The target is a nitroreductase domain-containing protein from Neisseria gonorrhoeae. Its binding site is a mostly nonpolar surface of helix, strand and loop residues that also includes two neighbouring arginines.

Target sequence: MAVASNVSLDMSNPTVLRMGLPLYIASLRRGAIYKVWQFVEDALRAVVPADSFEPTAQKLKLFKAGAATILFYEDQNVVKGLQEQFPAYAANFPVWADQANAMVQYAVWTTLAAVGAGANLQHYNPLPDVAIAKAWNIPENWLLRAQMVIGGIEGAAGEKVFEPVAERLKVFGA

Starting design, a 70-residue helical minibinder: PSKKFKNLVRFAKKLLKMVRKTTSQNQKGVILAILTVLVSMLEDLEEDPELTEKIKKEVIEEQEKYDRDN

Modelled complex:
């Protein structure tokens, strides 16, 4: 399995890390951030009515201006290898790999929060996947699972509306 | 240096302290991934190259320790 981190744009190169699972992350810089979110915008404009698009356009404008974007990938060859090695669990490995990826996404998100960095998690895949792969020669076996925007500004916390905890939580053994 | 640069340096220093103290290899992997992102952001700002390089070298050192264990 080859790790590709040599995609070059005028002002940016992705940084790719292997994290010991069938997971890779790519850290995007300046021009790559803009291009990725423009790919997302172009795909959404093809399916969202134009008269309804302005809120989405404003959200994407914020992502394009973010300090960094992280892409989370899953190596499908590792999943396929496990399916071949343990055929009794063949249907489980794709689900387990997706769940493992989500746990790492959450760990990255909460670690950033612990040091005071803002981040938000997005799941626009599979909309930009082909365009991203073409632009940066992403290996065919890498499956895009999530996009995390770092440095985005959320609205004031006191202005959010929350559902009551009692409607979403039950406590047992109390 | 800008407020953004100062904040990124503070974040990176906090994470370096965390990775040195944690015994969990999974936590180390997550922290190192974030540190690599933060170093890239510091490099893009180009506001204090000497400090950025110092932080980068510390991150590389911790990454190499992690790679030896994993």
């Amino acid at each position: 399995m080859a790790v590709a981190s040599n995609v070059s744009l005028d002002m940016s190169n992705p940084t790719v890390l292997r994290m010991g699972l069938p997971l890779y992350i790519a850290s995007l810089r300046r021009g790559a951030i803009y291009k990725v979110w423009q790919f997302v915008e172009d795909a959404l404009r093809a399916v969202v009515p134009a008269d309804s698009f302005e809120p989405t356009a404003q959200k994407l404008k914020l992502f394009k201006a973010g300090a960094a974007t992280i892409l989370f990938y899953e190596d499908q060859n590792v999943v396929k290898g496990l399916q071949e090695q343990f055929p009794a669990y063949a249907a489980n490995f794709p689900v387990w790999a997706d769940q493992a990826n989500a746990m790492v996404q959450y760990a990255v998100w909460t670690t950033l929060a612990a040091v005071g960095a803002g981040a938000n998690l997005q799941h626009y895949n599979p909309l930009p996947d082909v365009a991203i792969a073409k632009a940066w020669n992403i290996p065919e076996n890498w499956l895009l699972r999530a996009q995390m925007v770092i440095g985005g500004i959320e609205g004031a916390a006191g202005e959010k509306v929350f559902e009551p905890v009692a409607e979403r939580l039950k406590v047992f053994g109390a | 240096p800008s407020k953004k640069f100062k904040n990124l340096v503070r974040f990176a220093k906090k994470l370096l302290k965390m990775v040195r103290k944690t015994t969990s290899q999974n936590q180390k992997g997550v922290i190192l991934a974030i540190l690599t992102v933060l170093v890239s952001m510091l490099e893009d700002l180009e506001e204090d190259p000497e400090l950025t390089e110092k932080i980068k070298k510390e991150v590389i050192e911790e990454q190499e320790k992690y790679d030896r264990d994993n």

All structures and effects on binding here are computed predictions, not laboratory measurements. Each trial changes the binder and is compared with the parent sequence, meaning the best design so far.

What happens when lysine 14, in the binder's first helix, is changed to phenylalanine?

Result: Predicted binding is much weaker. Lys14 rests against target Val115, whereas the Phe14 binder cannot be placed on the target with confidence, so there are no reliable new contacts to explain the loss. The starting design remains the parent sequence.

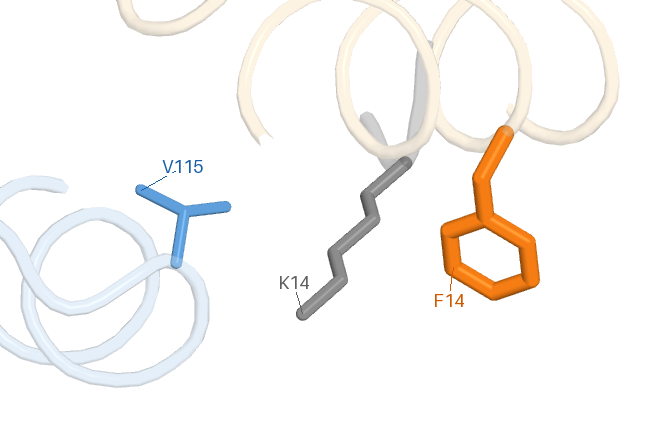
Lysine 14 to phenylalanine beside target Val115, with the old side chain gray, the new one orange and the target blue. Only one of the repeated predictions is pictured each time, with dashes for its possible hydrogen bonds; a bond that most other predictions lack is treated as absent in the text.

What comes of changing isoleucine 34 to proline and methionine 41 to isoleucine, both in the second helix?

Result: The modelled interface deteriorates, and neither change is kept. Pro34 retains target Val108 and Thr111 but loses Leu112. Ile41 gives up methionine's contacts with target Ala67 and Ala68 and only grazes Leu112 and Ile150 as the binder shifts. Proline may distort the helix, but either change could be responsible.

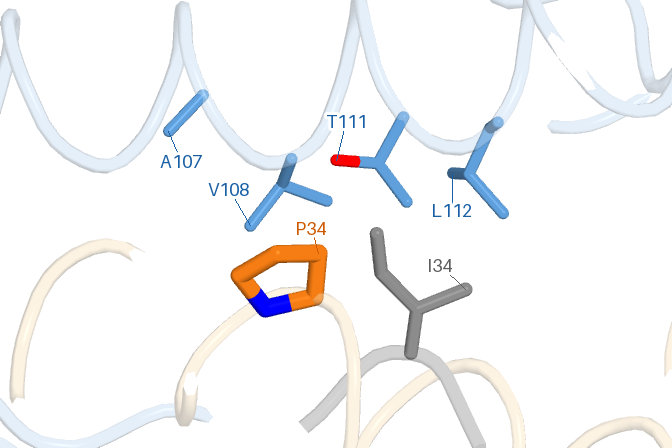
Isoleucine 34 to proline, with target Ala107, Val108, Thr111 and Leu112.

How does the binder respond to changing phenylalanine 11 to tryptophan in the first helix?

Result: This change is expected to enhance affinity greatly, and it enters the parent sequence. Phe11 lies against target Val115, Gly116 and Ala117, and Trp11 keeps Val115 and Ala117. The binder shifts, and its last residue, Asn70, gains a hydrogen bond to target Arg18. The larger ring may suit this surface, though the contacts do not fully explain the gain.

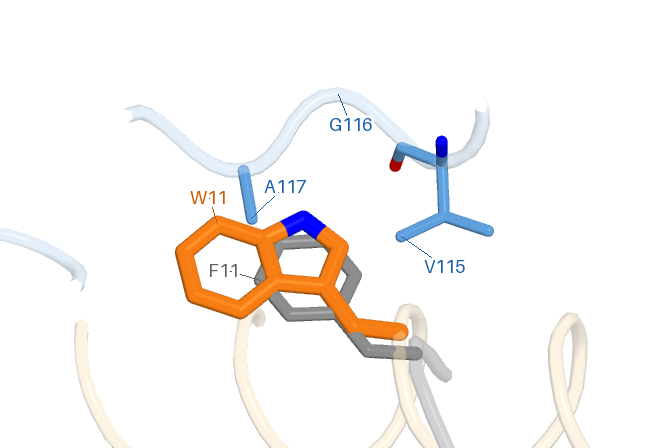
Phenylalanine 11 to tryptophan, with target Val115, Gly116 and Ala117.

What if the second helix takes both valine 30 to lysine and aspartate 44 to methionine?

Result: The design is predicted to bind far worse and is set aside. Val30 sits against target Ala107 and Val108, while Lys30 scarcely reaches Val104. Met44 touches target Ala67, replacing aspartate's salt bridge to Arg29 and backbone hydrogen bond with Arg30. The binder docks differently, perhaps because a charge arrives at a nonpolar patch while another leaves its partner.

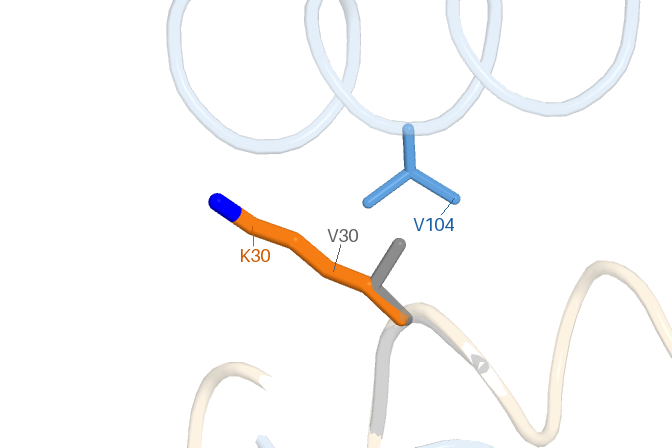
Valine 30 to lysine, with target Val104.

And if aspartate 44 is changed to glutamine, with nothing else altered?

Result: The modelled interaction gets much weaker, so Asp44 stays. Gln44 hydrogen bonds to the backbone of target Ala67 instead of engaging Arg29 and Arg30. The binder shifts and loses some first-helix contacts, and gains such as a salt bridge from its Glu46 to target Arg30 do not compensate. A negative charge at position 44 probably matters.

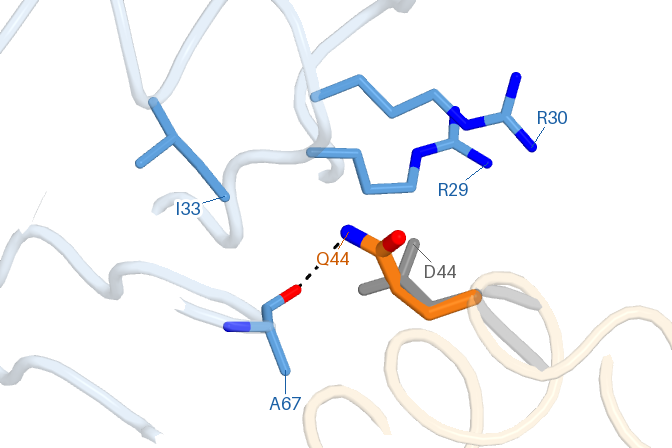
Aspartate 44 to glutamine, with target Arg29, Arg30 and Ala67.

What is the effect of glutamine 27 to histidine in the second helix?

Result: Predicted binding is about the same, and the parent sequence stands. Gln27 has no consistent partner, while His27 hydrogen bonds to target Thr111. Binder Asn70 meanwhile leaves target Arg18, so the gain and loss may cancel.

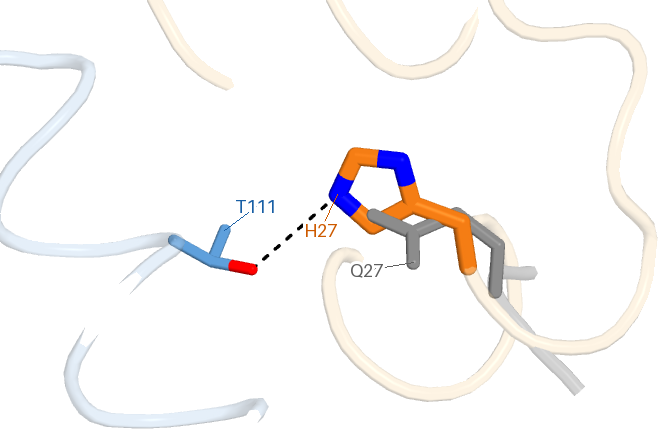
Glutamine 27 to histidine, with target Thr111.

How does isoleucine 34 to valine fare?

Result: It is expected to reduce affinity and is not kept. Valine touches the same target residues, Val108, Thr111 and Leu112, but with one carbon fewer it may fill the space less well. The binder shifts, gaining salt bridges to target Arg29 and Arg30 while losing contacts that include binder Lys4 with Ala67 and binder Val37 with Ser27.

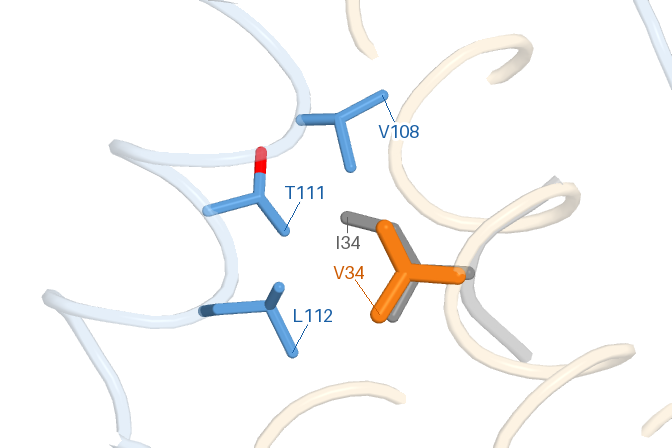
Isoleucine 34 to valine, with target Val108, Thr111 and Leu112.

What follows from changing lysine 14 to methionine?

Result: The design is predicted to bind worse, so Lys14 remains. Both side chains lie against target Val115. Binder Ser40 gains a hydrogen bond to target Arg29, and binder Asn70 loses its bond to Arg18. These contacts give no clear cause, but together with the phenylalanine trial, the outcome suggests that a more hydrophobic residue is no advantage here.

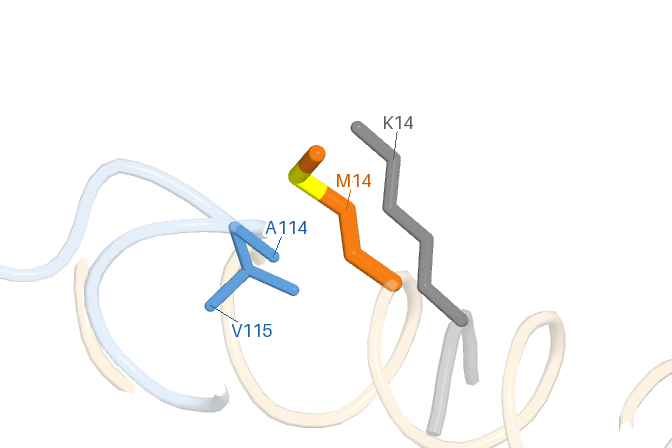
Lysine 14 to methionine, with target Ala114 and Val115.

What about methionine 41 to alanine, paired with leucine 51 to valine in the third helix?

Result: The modelled interface improves, and both changes join the parent sequence. Ala41 only brushes target Ala67 and Ala68, where methionine packs, and position 51 has no lasting target contact either way. Elsewhere, binder Lys4 gains a hydrogen bond to the backbone of target Ala65, and binder Leu8 and Trp11 reach target Ala67 and Ile150, respectively. A smaller residue 41 may let the first helix settle closer, though this trial cannot separate the two changes.

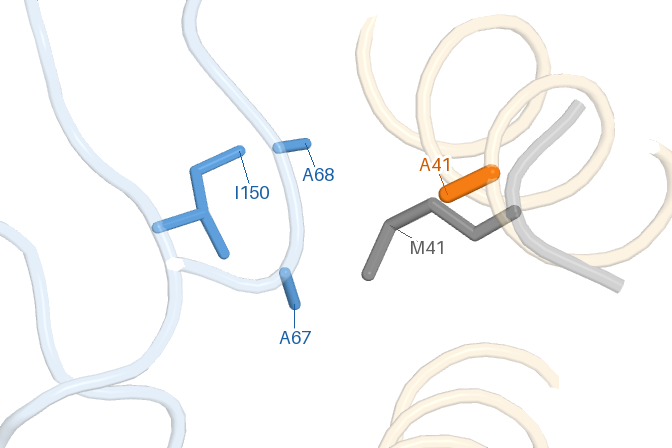
Methionine 41 to alanine, with target Ala67, Ala68 and Ile150.

What does threonine 36 to serine do in the second helix?

Result: The modelled interaction is essentially unchanged, and Thr36 stays. The binder shifts, but neither side chain holds a steady contact with the target.

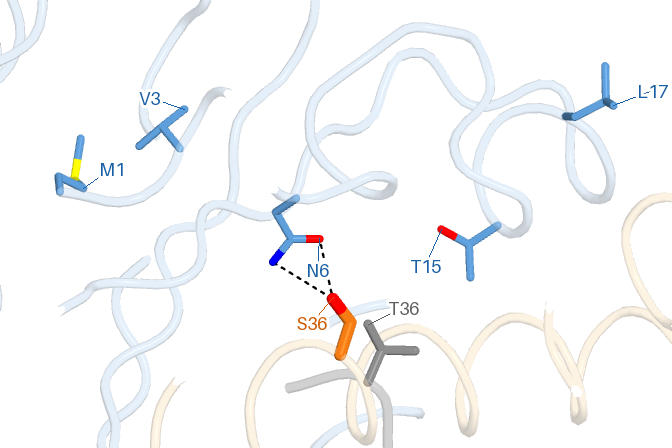
Threonine 36 to serine, with target Asn6, Thr15 and Leu17.

How do serine 40 to tryptophan in the second helix and glutamine 63 to methionine in the third work together?

Result: Expected affinity holds level, and neither is adopted. Trp40 keeps serine's contact with target Arg29 and adds Ser27, while position 63 has no regular partner before or after. Touching more of the target does not by itself improve the prediction.

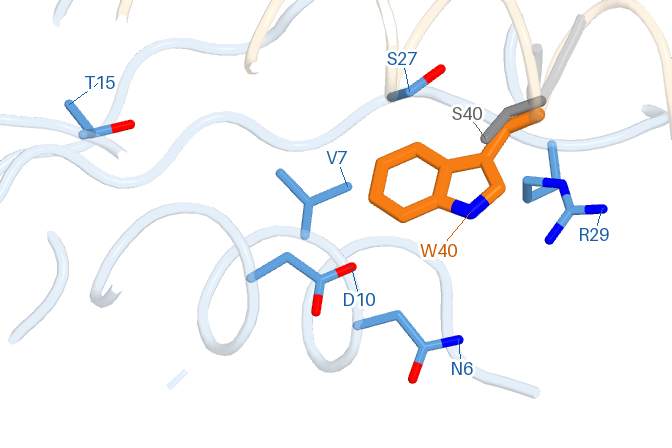
Serine 40 to tryptophan, with target Ser27, Arg29 and nearby residues.

What happens with leucine 8 to proline in the first helix, plus isoleucine 34 to glutamate?

Result: The modelled interface deteriorates sharply, and the pair is dropped. Pro8 loses leucine's contact with target Ala67. Glu34 hydrogen bonds to target Thr111 but loses Leu112, and binder Trp11 comes away from target Ile150 and Gly151. A proline within a helix and a charge against a nonpolar surface are both plausible causes.

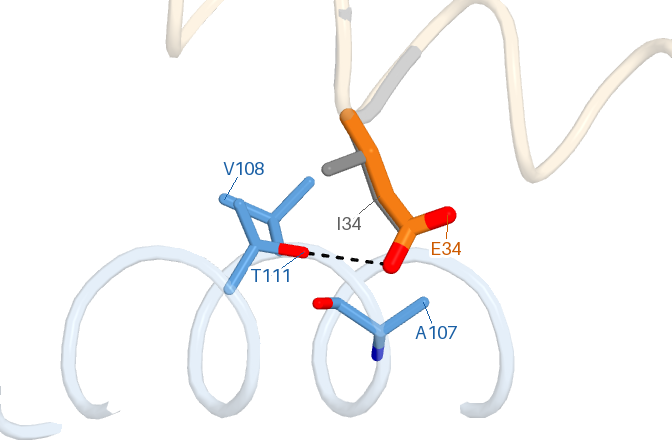
Isoleucine 34 to glutamate, with target Ala107, Val108 and Thr111.

Where does valine 37 to asparagine, in the second helix, leave the design?

Result: It is predicted to bind about as well as the parent sequence, which keeps Val37. Asparagine meets target Ser27 and Ile70 as valine does, and binder Trp11 adds target Ala67. This position seems to tolerate a polar side chain of similar size.

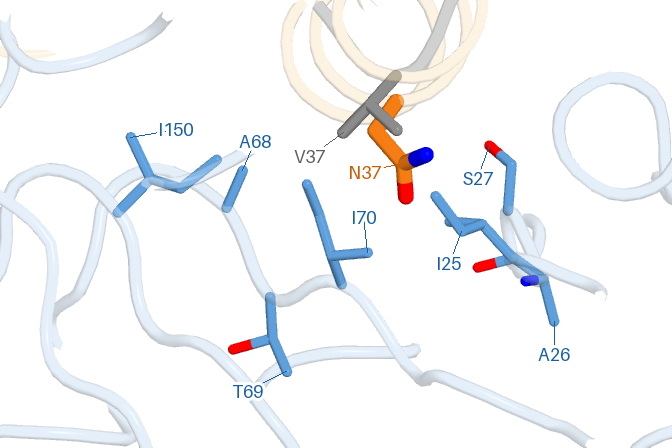
Valine 37 to asparagine, with target Ile25, Ser27, Ile70 and Ile150.

What is the outcome of tryptophan 11 to asparagine with glutamine 63 to isoleucine?

Result: Predicted binding stays about level, and the parent sequence is retained. Trp11 spans target Val115, Gly116, Ala117, Ile150 and Gly151, whereas Asn11 touches only Ala117 in a shifted pose. Position 63 still has no steady contact. The contacts do not explain this tolerance, which cautions against treating a large ring at position 11 as essential.

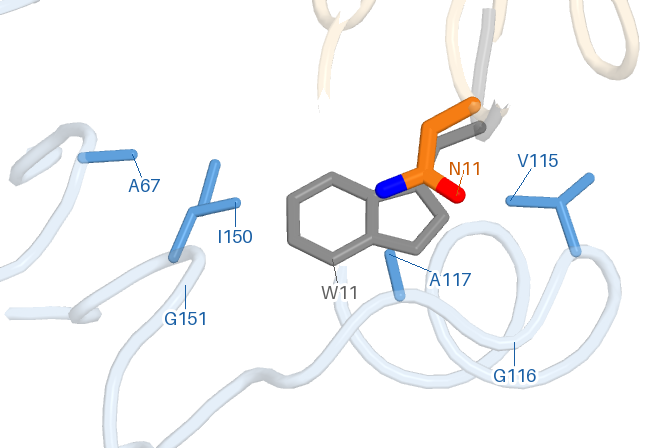
Tryptophan 11 to asparagine, with target Val115, Gly116, Ala117, Ile150 and Gly151.

How does the design fare with leucine 8 to phenylalanine and isoleucine 34 to arginine?

Result: The pair is expected to reduce affinity greatly and is not carried forward. The binder adopts a different pose, with Phe8 on target Val115 instead of Ala67. Arg34 touches target Ala107 and hydrogen bonds to Thr111, but loses Val108 and Leu112. This fits a preference for a nonpolar residue 34, although Phe8 may contribute.

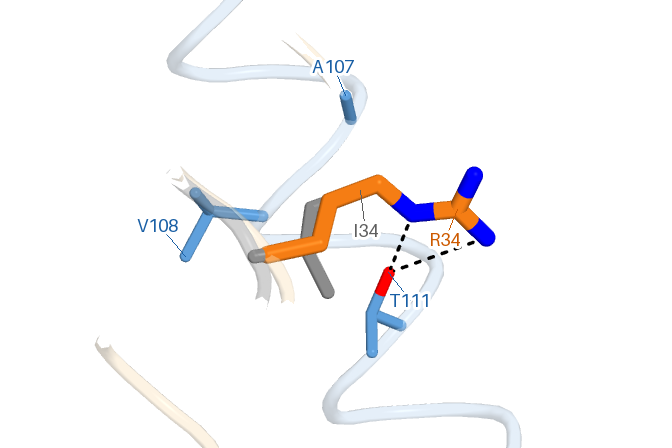
Isoleucine 34 to arginine, with target Ala107, Val108 and Thr111.

What if lysine 4, early in the first helix, is changed to isoleucine?

Result: Expected affinity is much the same, so Lys4 stays. Isoleucine keeps the contact with target Ala67 but cannot make lysine's hydrogen bond to the Ala65 backbone, and binder Asp44 stops packing against target Arg30. That hydrogen bond appears dispensable.

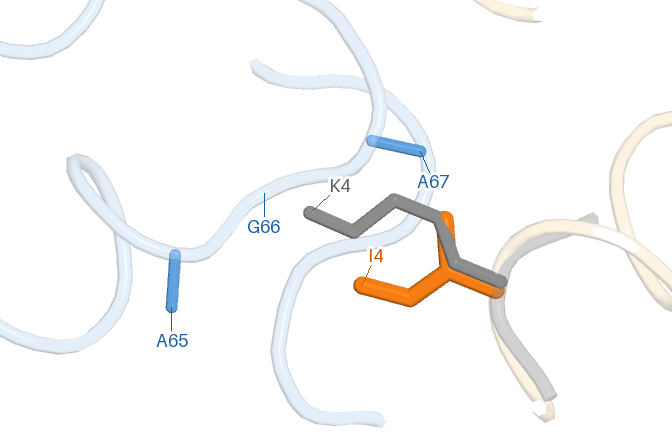
Lysine 4 to isoleucine, with target Ala65, Gly66 and Ala67.

What comes of threonine 36 to methionine?

Result: The modelled interaction is neither stronger nor weaker to any clear degree, and the change is left out. The longer side chain reaches target Asn6 and Leu17, where threonine has no stable partner, but these contacts outside the main site seem to add little.

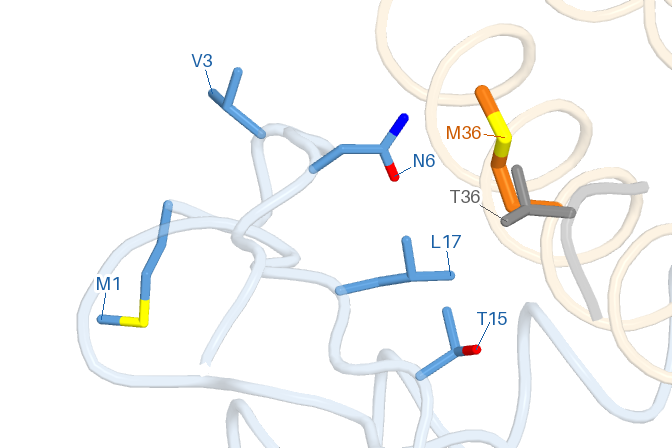
Threonine 36 to methionine, with target Asn6, Thr15 and Leu17.

What is the effect of glycine 29 to alanine in the second helix, together with valine 51 to leucine?

Result: Predicted binding is about unchanged, and the parent sequence stands. Neither position contacts the target consistently, before or after. Restoring Leu51 at no evident cost suggests that Ala41 accounts for the earlier paired gain, unless Ala29 masks an effect.

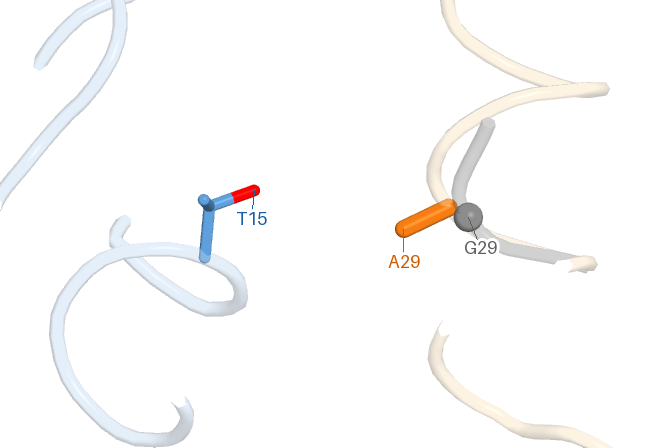
Glycine 29 to alanine, with target Thr15.

The best design overall carries phenylalanine 11 to tryptophan, methionine 41 to alanine and leucine 51 to valine. It is predicted to bind far better than the starting design, and its interface is modelled with confidence.

Final sequence: PSKKFKNLVRWAKKLLKMVRKTTSQNQKGVILAILTVLVSALEDLEEDPEVTEKIKKEVIEEQEKYDRDN

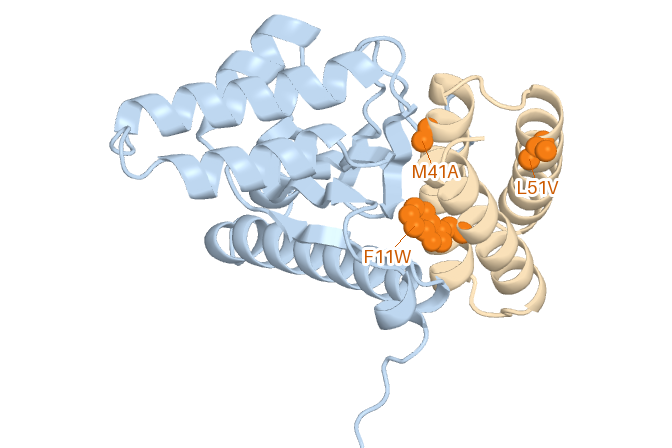
The whole final complex, with the target pale blue, the binder pale orange and the side chains that differ from the start as orange spheres.

Against this target, the predictions favor two helices that cover the nonpolar surface and present an acidic residue to the arginines. On the binder's second helix, Ile34 lies against target Val108, Thr111 and Leu112, with Val30 nearby on Ala107 and Val108. Binder Asp44 engages target Arg29 and Arg30, with binder Ser40 and Glu43 also meeting Arg29, and a small residue appears preferable at position 41. On the first helix, Leu8 meets target Ala67, while Lys14 and Leu15 meet target Val115. Tryptophan is strongly favored over phenylalanine at position 11, although a later variant with asparagine there holds level.

The predictions disfavor removing the charge at binder position 44, replacing Lys14 with phenylalanine or methionine, and shortening Ile34 even to valine. Proline or a charge at 34, lysine at 30, and proline or phenylalanine at 8 also look risky, though each appears only in a paired trial. Positions 4, 27, 29, 36, 37, 40 and 63 accept the changes tried with no clear predicted gain, even where those changes add contacts.